Minibinder design review for a Nocardiopsis Uma2 family endonuclease

The target is a Uma2 family endonuclease from Nocardiopsis, with this sequence: MGIAVIEEKPGETAVDDRWETLLHAWREVDMPDGWRAEIRKEGIVLVPPPAAKHNDIPDWIARQLYPVLPREIAFHQGSGVVIADQARLRSPDIVLFNRAAMPERRGEGIDPDEVLLVAEIASKDNARDDREAKRVEYATAGIPLYLLIDGYDPRGPRITLFSNPRGTDYSDSHAVEWGEPIDLPEPFDVKLDTSEFTVPSD

Its site combines a helix face (Thr21, His24, Ala25), a hydrophobic patch (Val29, Pro32, Trp35, Leu46) and a strand edge around Ile44 that offers backbone hydrogen bonds.

The starting binder has 72 residues: VNEDDVREILELIRRALVLYGRWRNGEYTEAVKDLFGKYVDSDPNVGPEVYVGYDPELIDIIRRAVDPDDLL

The binder's first helix lies across the target's helix and patch, while its first strand, Val50 to Tyr54, pairs with the strand edge. The structures are computed rather than measured, and every verdict on binding is a prediction from the modelled interface. Each step mutates the incumbent, the best design so far.

Step 1. The binder takes tyrosine in place of Ser42 and alanine in place of Val46, loop residues that only graze target Asp125. Introduce these and what you get is a decline in predicted binding. Neither new side chain holds a contact, so the interface offers little explanation.

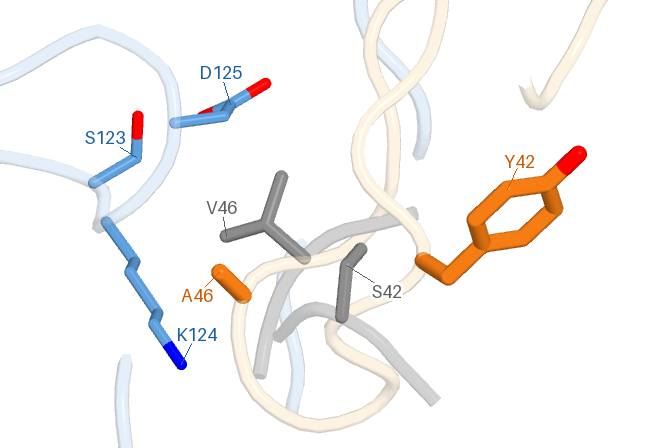
Tyrosine for Ser42 and alanine for Val46 near target Ser123, Lys124 and Asp125, with old side chains gray, new ones orange and target residues blue. Dashes in these pictures mark polar contacts in a single prediction; a bond that most other predictions lack is treated as absent in the text.

Step 2. Aspartate goes in place of Asn2, whose backbone hydrogen-bonds to target Thr21, and serine in place of Leu17, a helix residue resting on target Pro32, Trp35 and Leu46. For this binder, predicted association is disfavored relative to the incumbent. Asp2 has no lasting contact, and Ser17 scarcely reaches target Leu46. A small polar group probably covers the hydrophobic patch poorly, though either mutation could be responsible.

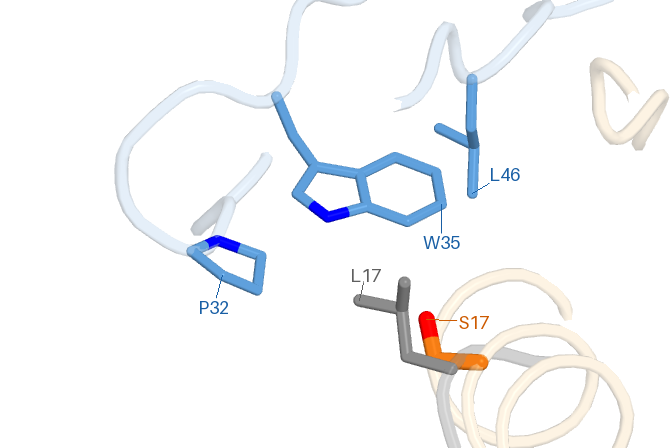
Serine for Leu17, with target Pro32, Trp35 and Leu46.

Step 3. Tyrosine goes in place of Asn2, beside target Thr21, and asparagine in place of Gly53, a strand residue paired with the backbone of target Ala4 and Ile6. Given both, the variant is expected to fall short of the incumbent. Tyr2 engages target Glu20, Thr21 and His24, but binder Val1 loses its packing there. Asn53 exchanges the glycine's pairing for contact with target Glu42. The new contacts seem to displace more useful ones.

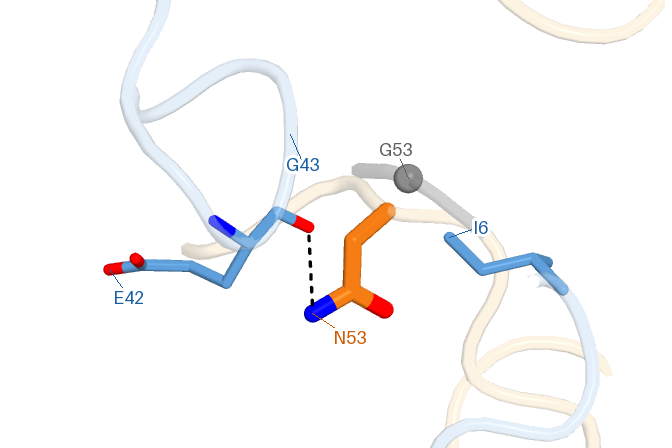
Asparagine for Gly53, with target Ile6, Glu42 and Gly43.

Step 4. Methionine goes in place of Val6, a helix residue seated on target Thr21, His24 and Ala25, and asparagine in place of Ser42, at the fringe of target Asp125. What follows is a decline in predicted binding. Met6 keeps target His24 and Ala25 but loses Thr21, while Asn42 stays peripheral. Compact valine may fit better between the helices.

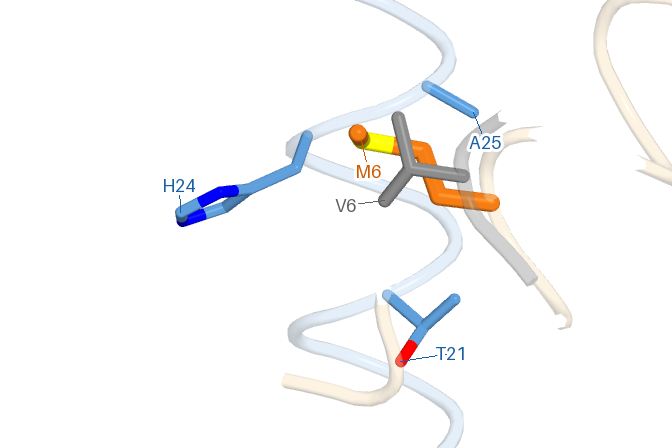
Methionine for Val6, with target Thr21, His24 and Ala25.

Step 5. The mutations are tyrosine in place of Phe36, a second-helix residue without a stable target contact, and phenylalanine in place of Val52, whose backbone pairs with target Ile44. Modelled association is disfavored relative to the incumbent. Phe52 keeps the pairing and adds nothing, while binder Val6 and Tyr51 lose packing against target Thr21 and Gly43, respectively. Extra bulk may disturb the binder's seating.

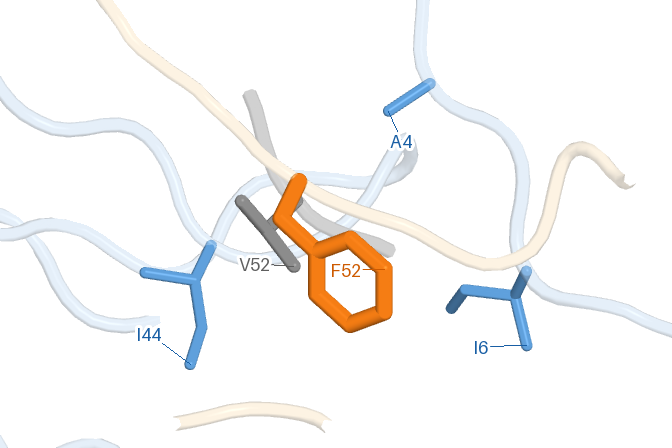
Phenylalanine for Val52, with target Ala4, Ile6 and Ile44.

Step 6. Glutamate goes in place of Val52, the partner of target Ile44, and aspartate in place of Tyr54, which lies against target Ile6, Arg18, Leu22 and Glu42. The variant is expected to fall far short of the incumbent. The pose shifts and both positions lose their backbone pairing. Glu52 forms a salt bridge with target Arg40, which binder Glu49 gives up, and approaches the like-charged target Asp130. Two carboxylates appear ill suited to a strand that depends on pairing and packing.

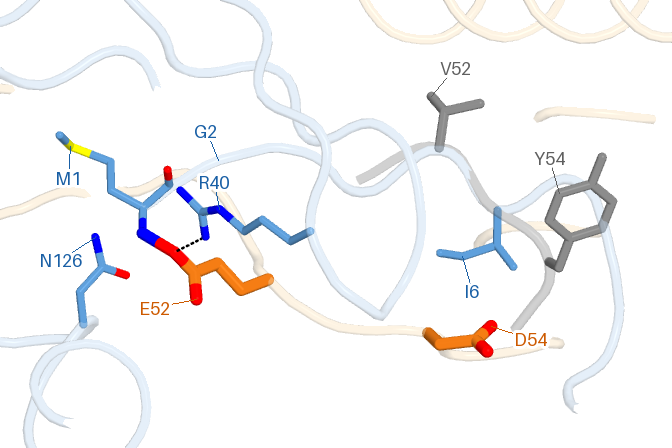
Glutamate for Val52 and aspartate for Tyr54, the old binder overlaid on the new pose, with target Met1, Gly2, Ile6, Arg40 and Asn126.

Step 7. Alanine goes in place of Glu8, a helix residue brushing target Ile6, and isoleucine in place of Phe36, which has no firm target contact. Introduce the pair and predicted binding declines. Neither new residue engages the target, yet binder Tyr51 and Tyr54 lose hydrogen bonds to the backbone of target Glu42. The effect may travel through the binder's own fold.

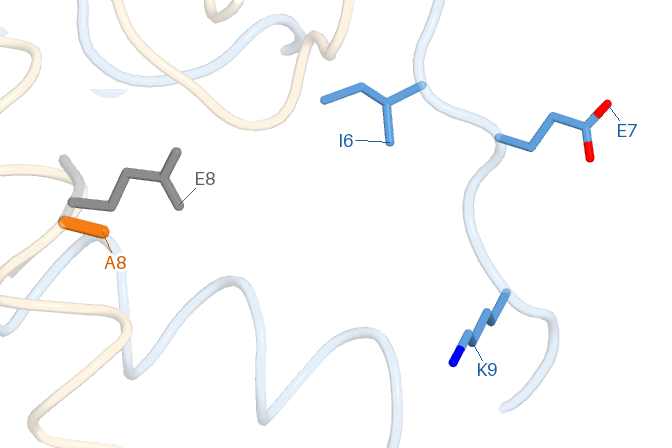
Alanine for Glu8, with target Ile6, Glu7 and Lys9.

Step 8. Phenylalanine goes in place of Leu17, over target Pro32, Trp35 and Leu46, and arginine in place of Gly47, a loop residue grazing target Pro48. For this binder, predicted association is favored over the incumbent, and both mutations carry forward. In a shifted pose, Phe17 keeps the leucine's partners and adds target Met31, while Arg47 lies along target Pro48 and hydrogen-bonds to the Pro49 backbone. Fuller coverage of the patch, the new loop contact or both could explain the gain.

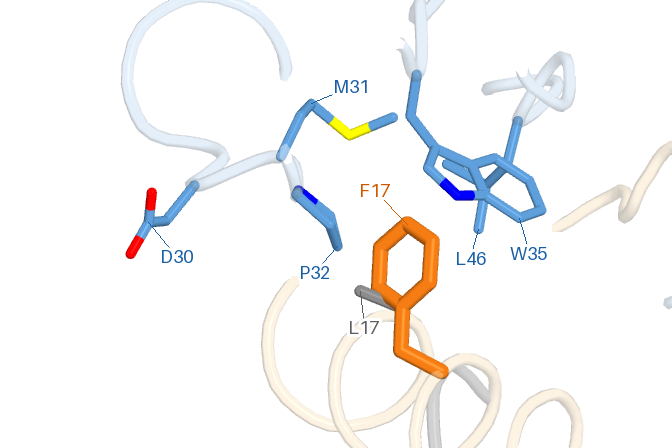
Phenylalanine for Leu17, with target Asp30, Met31, Pro32, Trp35 and Leu46.

Step 9. Histidine goes in place of Val1, which contacts target Asp17, Glu20 and His24, and leucine in place of Tyr51, whose contacts include hydrogen bonds to the backbone of target Lys41 and Glu42. Given these, binding is expected to fall short of the incumbent's. His1 only skims the target helix, and Leu51 meets target Glu42 and Gly43 without those bonds. The lost terminal packing and the missing tyrosine hydroxyl are both plausible causes.

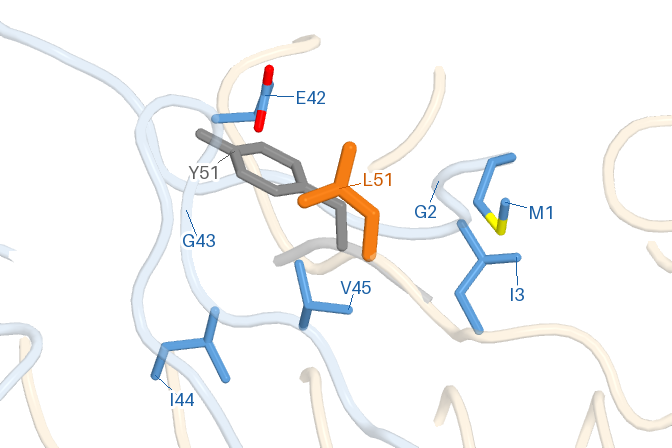
Leucine for Tyr51, with target Met1 to Ile3 and Glu42 to Val45.

Step 10. Aspartate goes in place of Tyr54, now against target Thr13, Arg18, Leu22 and Glu42, and histidine in place of Arg63, a second-strand residue just reaching target Glu8 and Lys9. What you get is a decline in computed binding. The pose shifts, Asp54 touches only target Ile6, and His63 has no regular partner. Aspartate is probably too small and polar to replace the ring.

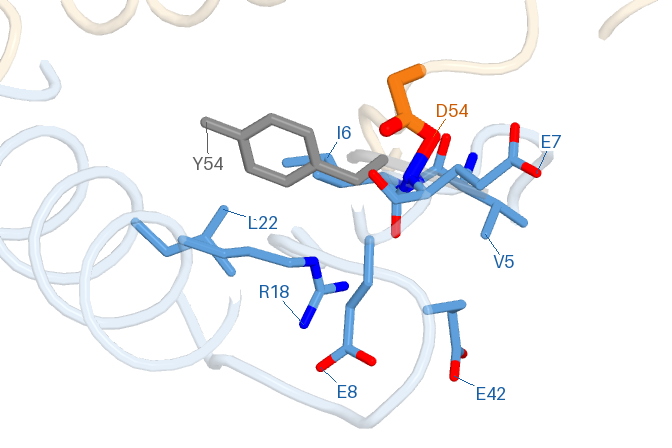
Aspartate for Tyr54, with target Val5 to Glu8, Arg18, Leu22 and Glu42.

Step 11. The sole mutation is phenylalanine in place of Tyr54, which has the same neighbors and pairs with the backbone of target Glu42. Predicted association is disfavored relative to the incumbent. Phe54 meets target Ile6, Arg18 and Leu22 but loses Thr13 and Glu42, and the binder's N-terminus sheds hydrogen bonds as the pose shifts. In this background, the hydroxyl seems to help hold the arrangement.

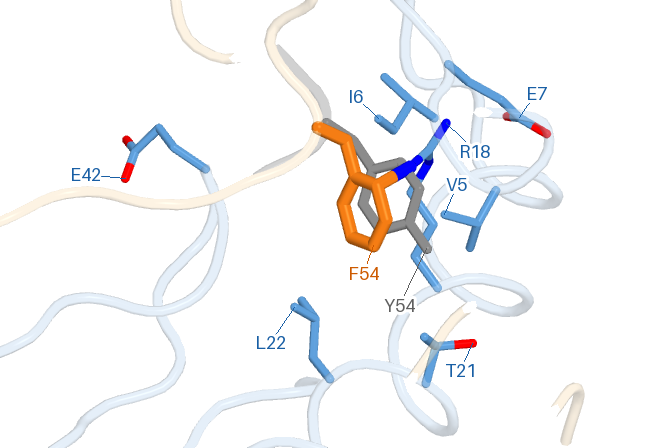
Phenylalanine for Tyr54, with target Ile6, Arg18, Thr21, Leu22 and Glu42.

Step 12. Lysine goes in place of Val6, on target Thr21, His24 and Ala25, and phenylalanine in place of Asp43, a loop residue near the like-charged target Asp202. The variant is expected to trail the incumbent by a wide margin. The binder moves, Lys6 retains only target His24, and Phe43 finds no partner. A long, charged side chain between the helices probably costs more than any relief of repulsion, although neither effect is isolated.

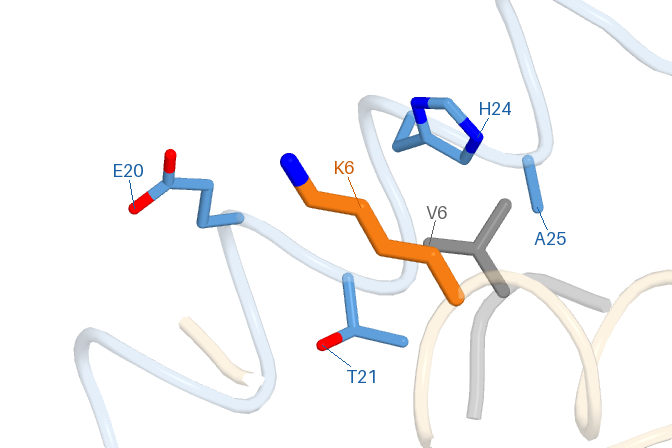
Lysine for Val6, with target Glu20, Thr21, His24 and Ala25.

Step 13. Tryptophan goes in place of Lys38, a second-helix residue lightly touching target Ile3. Introduce it and predicted binding declines. Trp38 makes no persistent contact, and binder Val1 and Asn2 lose hydrogen bonds to the target. The local contacts do not explain those losses.

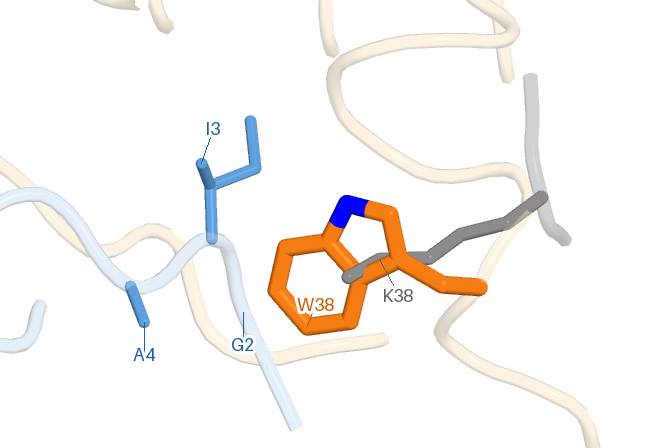
Tryptophan for Lys38, the old binder overlaid on the new pose, with target Gly2, Ile3 and Ala4.

Step 14. Isoleucine goes in place of Val52, paired with target Ile44, and phenylalanine in place of Tyr54, against target Thr13, Arg18, Leu22 and Glu42. For this binder, modelled association is disfavored relative to the incumbent. Ile52 keeps its pairing and adds target Leu46, but the pose shifts, Phe54 meets only target Ile3, and the binder's N-terminus loses hydrogen bonds. Step 11 suggests that the phenylalanine could suffice to explain this.

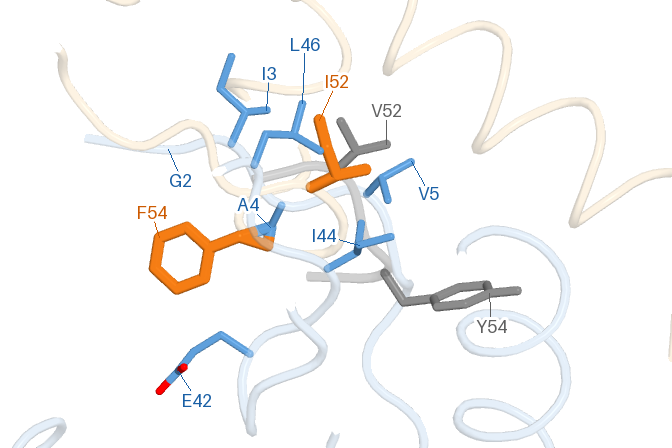
Isoleucine for Val52 and phenylalanine for Tyr54, the old binder overlaid on the new pose, with target Ile3, Glu42, Ile44 and Leu46.

Step 15. Aspartate goes in place of Ile59, a second-strand residue leaning on target Glu7 and Glu8. Given this mutation, the variant is expected to surpass the incumbent, and it carries forward. Asp59 has no settled contact, but in a new pose binder Tyr51 and Tyr54 hydrogen-bond to target Arg40, and binder Gly53 to target Arg18, while the binder's N-terminus loses bonds. The added charge may steer the binder away from the acidic stretch and toward a better seating.

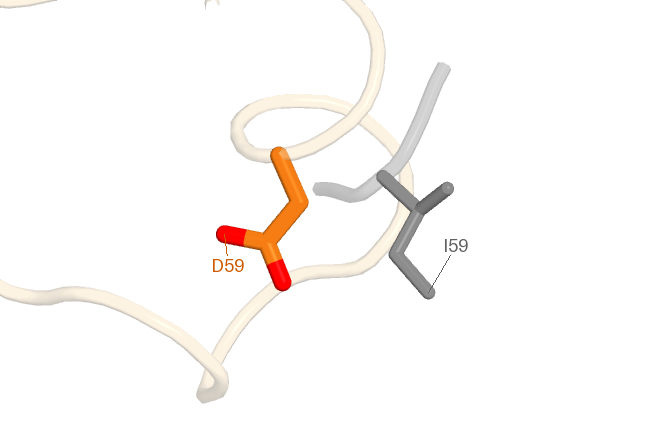
Aspartate for Ile59, the old binder overlaid on the new pose, with no target residue near enough to draw.

Step 16. In the first helix, histidine goes in place of Asp5, which grazes target Thr21, and phenylalanine in place of Tyr20, which rests on target Trp35. What follows is a large decline in predicted binding. His5 stays marginal and Phe20 still meets the tryptophan, but binder Tyr54 loses hydrogen bonds to the backbone of target Arg40 and Gly43. Contacts at the mutated positions do not account for so large a drop.

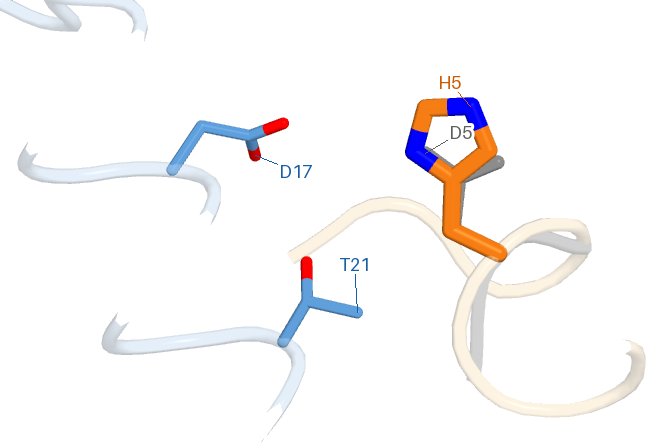
Histidine for Asp5, with target Asp17 and Thr21.

Step 17. Phenylalanine goes in place of Tyr54, now along target Arg40, Gly43, Ile44 and Val45, and methionine in place of Arg63, now without a stable contact. Predicted association is favored over the incumbent, and both mutations are kept. Phe54 settles against target Arg18, Leu22 and Glu42, pairing with the last, and binder Tyr51 regains its bonds to target Lys41 and Glu42. Met63 has no firm partner. The contrast with step 11 may reflect binder Asp59, an indirect effect of Met63, or both.

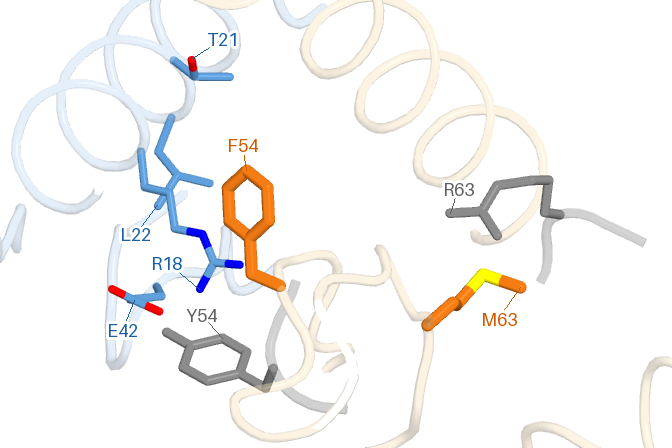
Phenylalanine for Tyr54 and methionine for Arg63, the old binder overlaid on the new pose, with target Arg18, Thr21, Leu22 and Glu42.

Step 18. Asparagine goes in place of Val46, which skims target Asp125, and valine in place of Glu49, a loop residue salt-bridged to target Arg40 and lying on target Val45 and Val47. The variant is expected to roughly equal the incumbent, which stays. Val49 keeps the packing without the salt bridge, and the binder's tail trades contacts, gaining target Asp125 and Asn126. The bridge may be dispensable, or its loss may be offset.

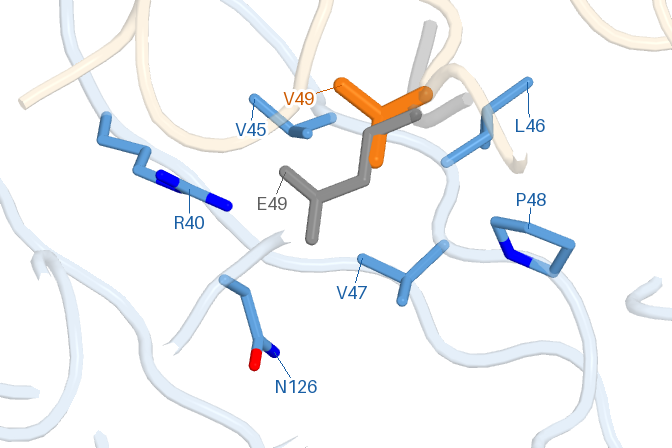
Valine for Glu49, with target Arg40, Val45 to Pro48 and Asn126.

The best design comes from step 17, carries Phe17, Arg47, Phe54, Asp59 and Met63, and has this sequence: VNEDDVREILELIRRAFVLYGRWRNGEYTEAVKDLFGKYVDSDPNVRPEVYVGFDPELDDIIMRAVDPDDLL

It is predicted to bind far better than the start, with a confidently modelled interface. In that complex, binder Asp59 forms a salt bridge with target Arg18.

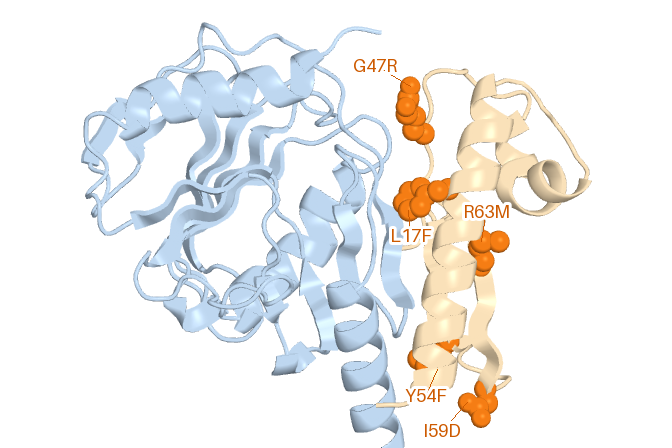
The final complex, with the target pale blue, the binder pale orange and side chains that differ from the start as orange spheres.

The predictions favor a hydrophobic helix face beside a paired strand. On the binder's helix, that means compact valine at 6, aliphatic residues at 9, 10 and 13, and aromatic rings at 17 and 20 over target Trp35. On the strand, Val50 and Val52 pair with target Leu46 and Ile44, Tyr51 hydrogen-bonds to the target's turn, and position 54 wants a ring against target Arg18 and Leu22, with tyrosine or phenylalanine preferred according to background. Aspartate is favored at binder position 59, as is Arg47 together with Phe17, while position 49 appears to tolerate losing its charge.

The predictions disfavor variants with long or charged side chains at 6, serine at 17, or carboxylates at 52 and 54, and they argue for retaining the binder's Asp5, Tyr20, Val52 and Gly53. Most of that evidence comes from paired mutations, so the share of each position remains an inference.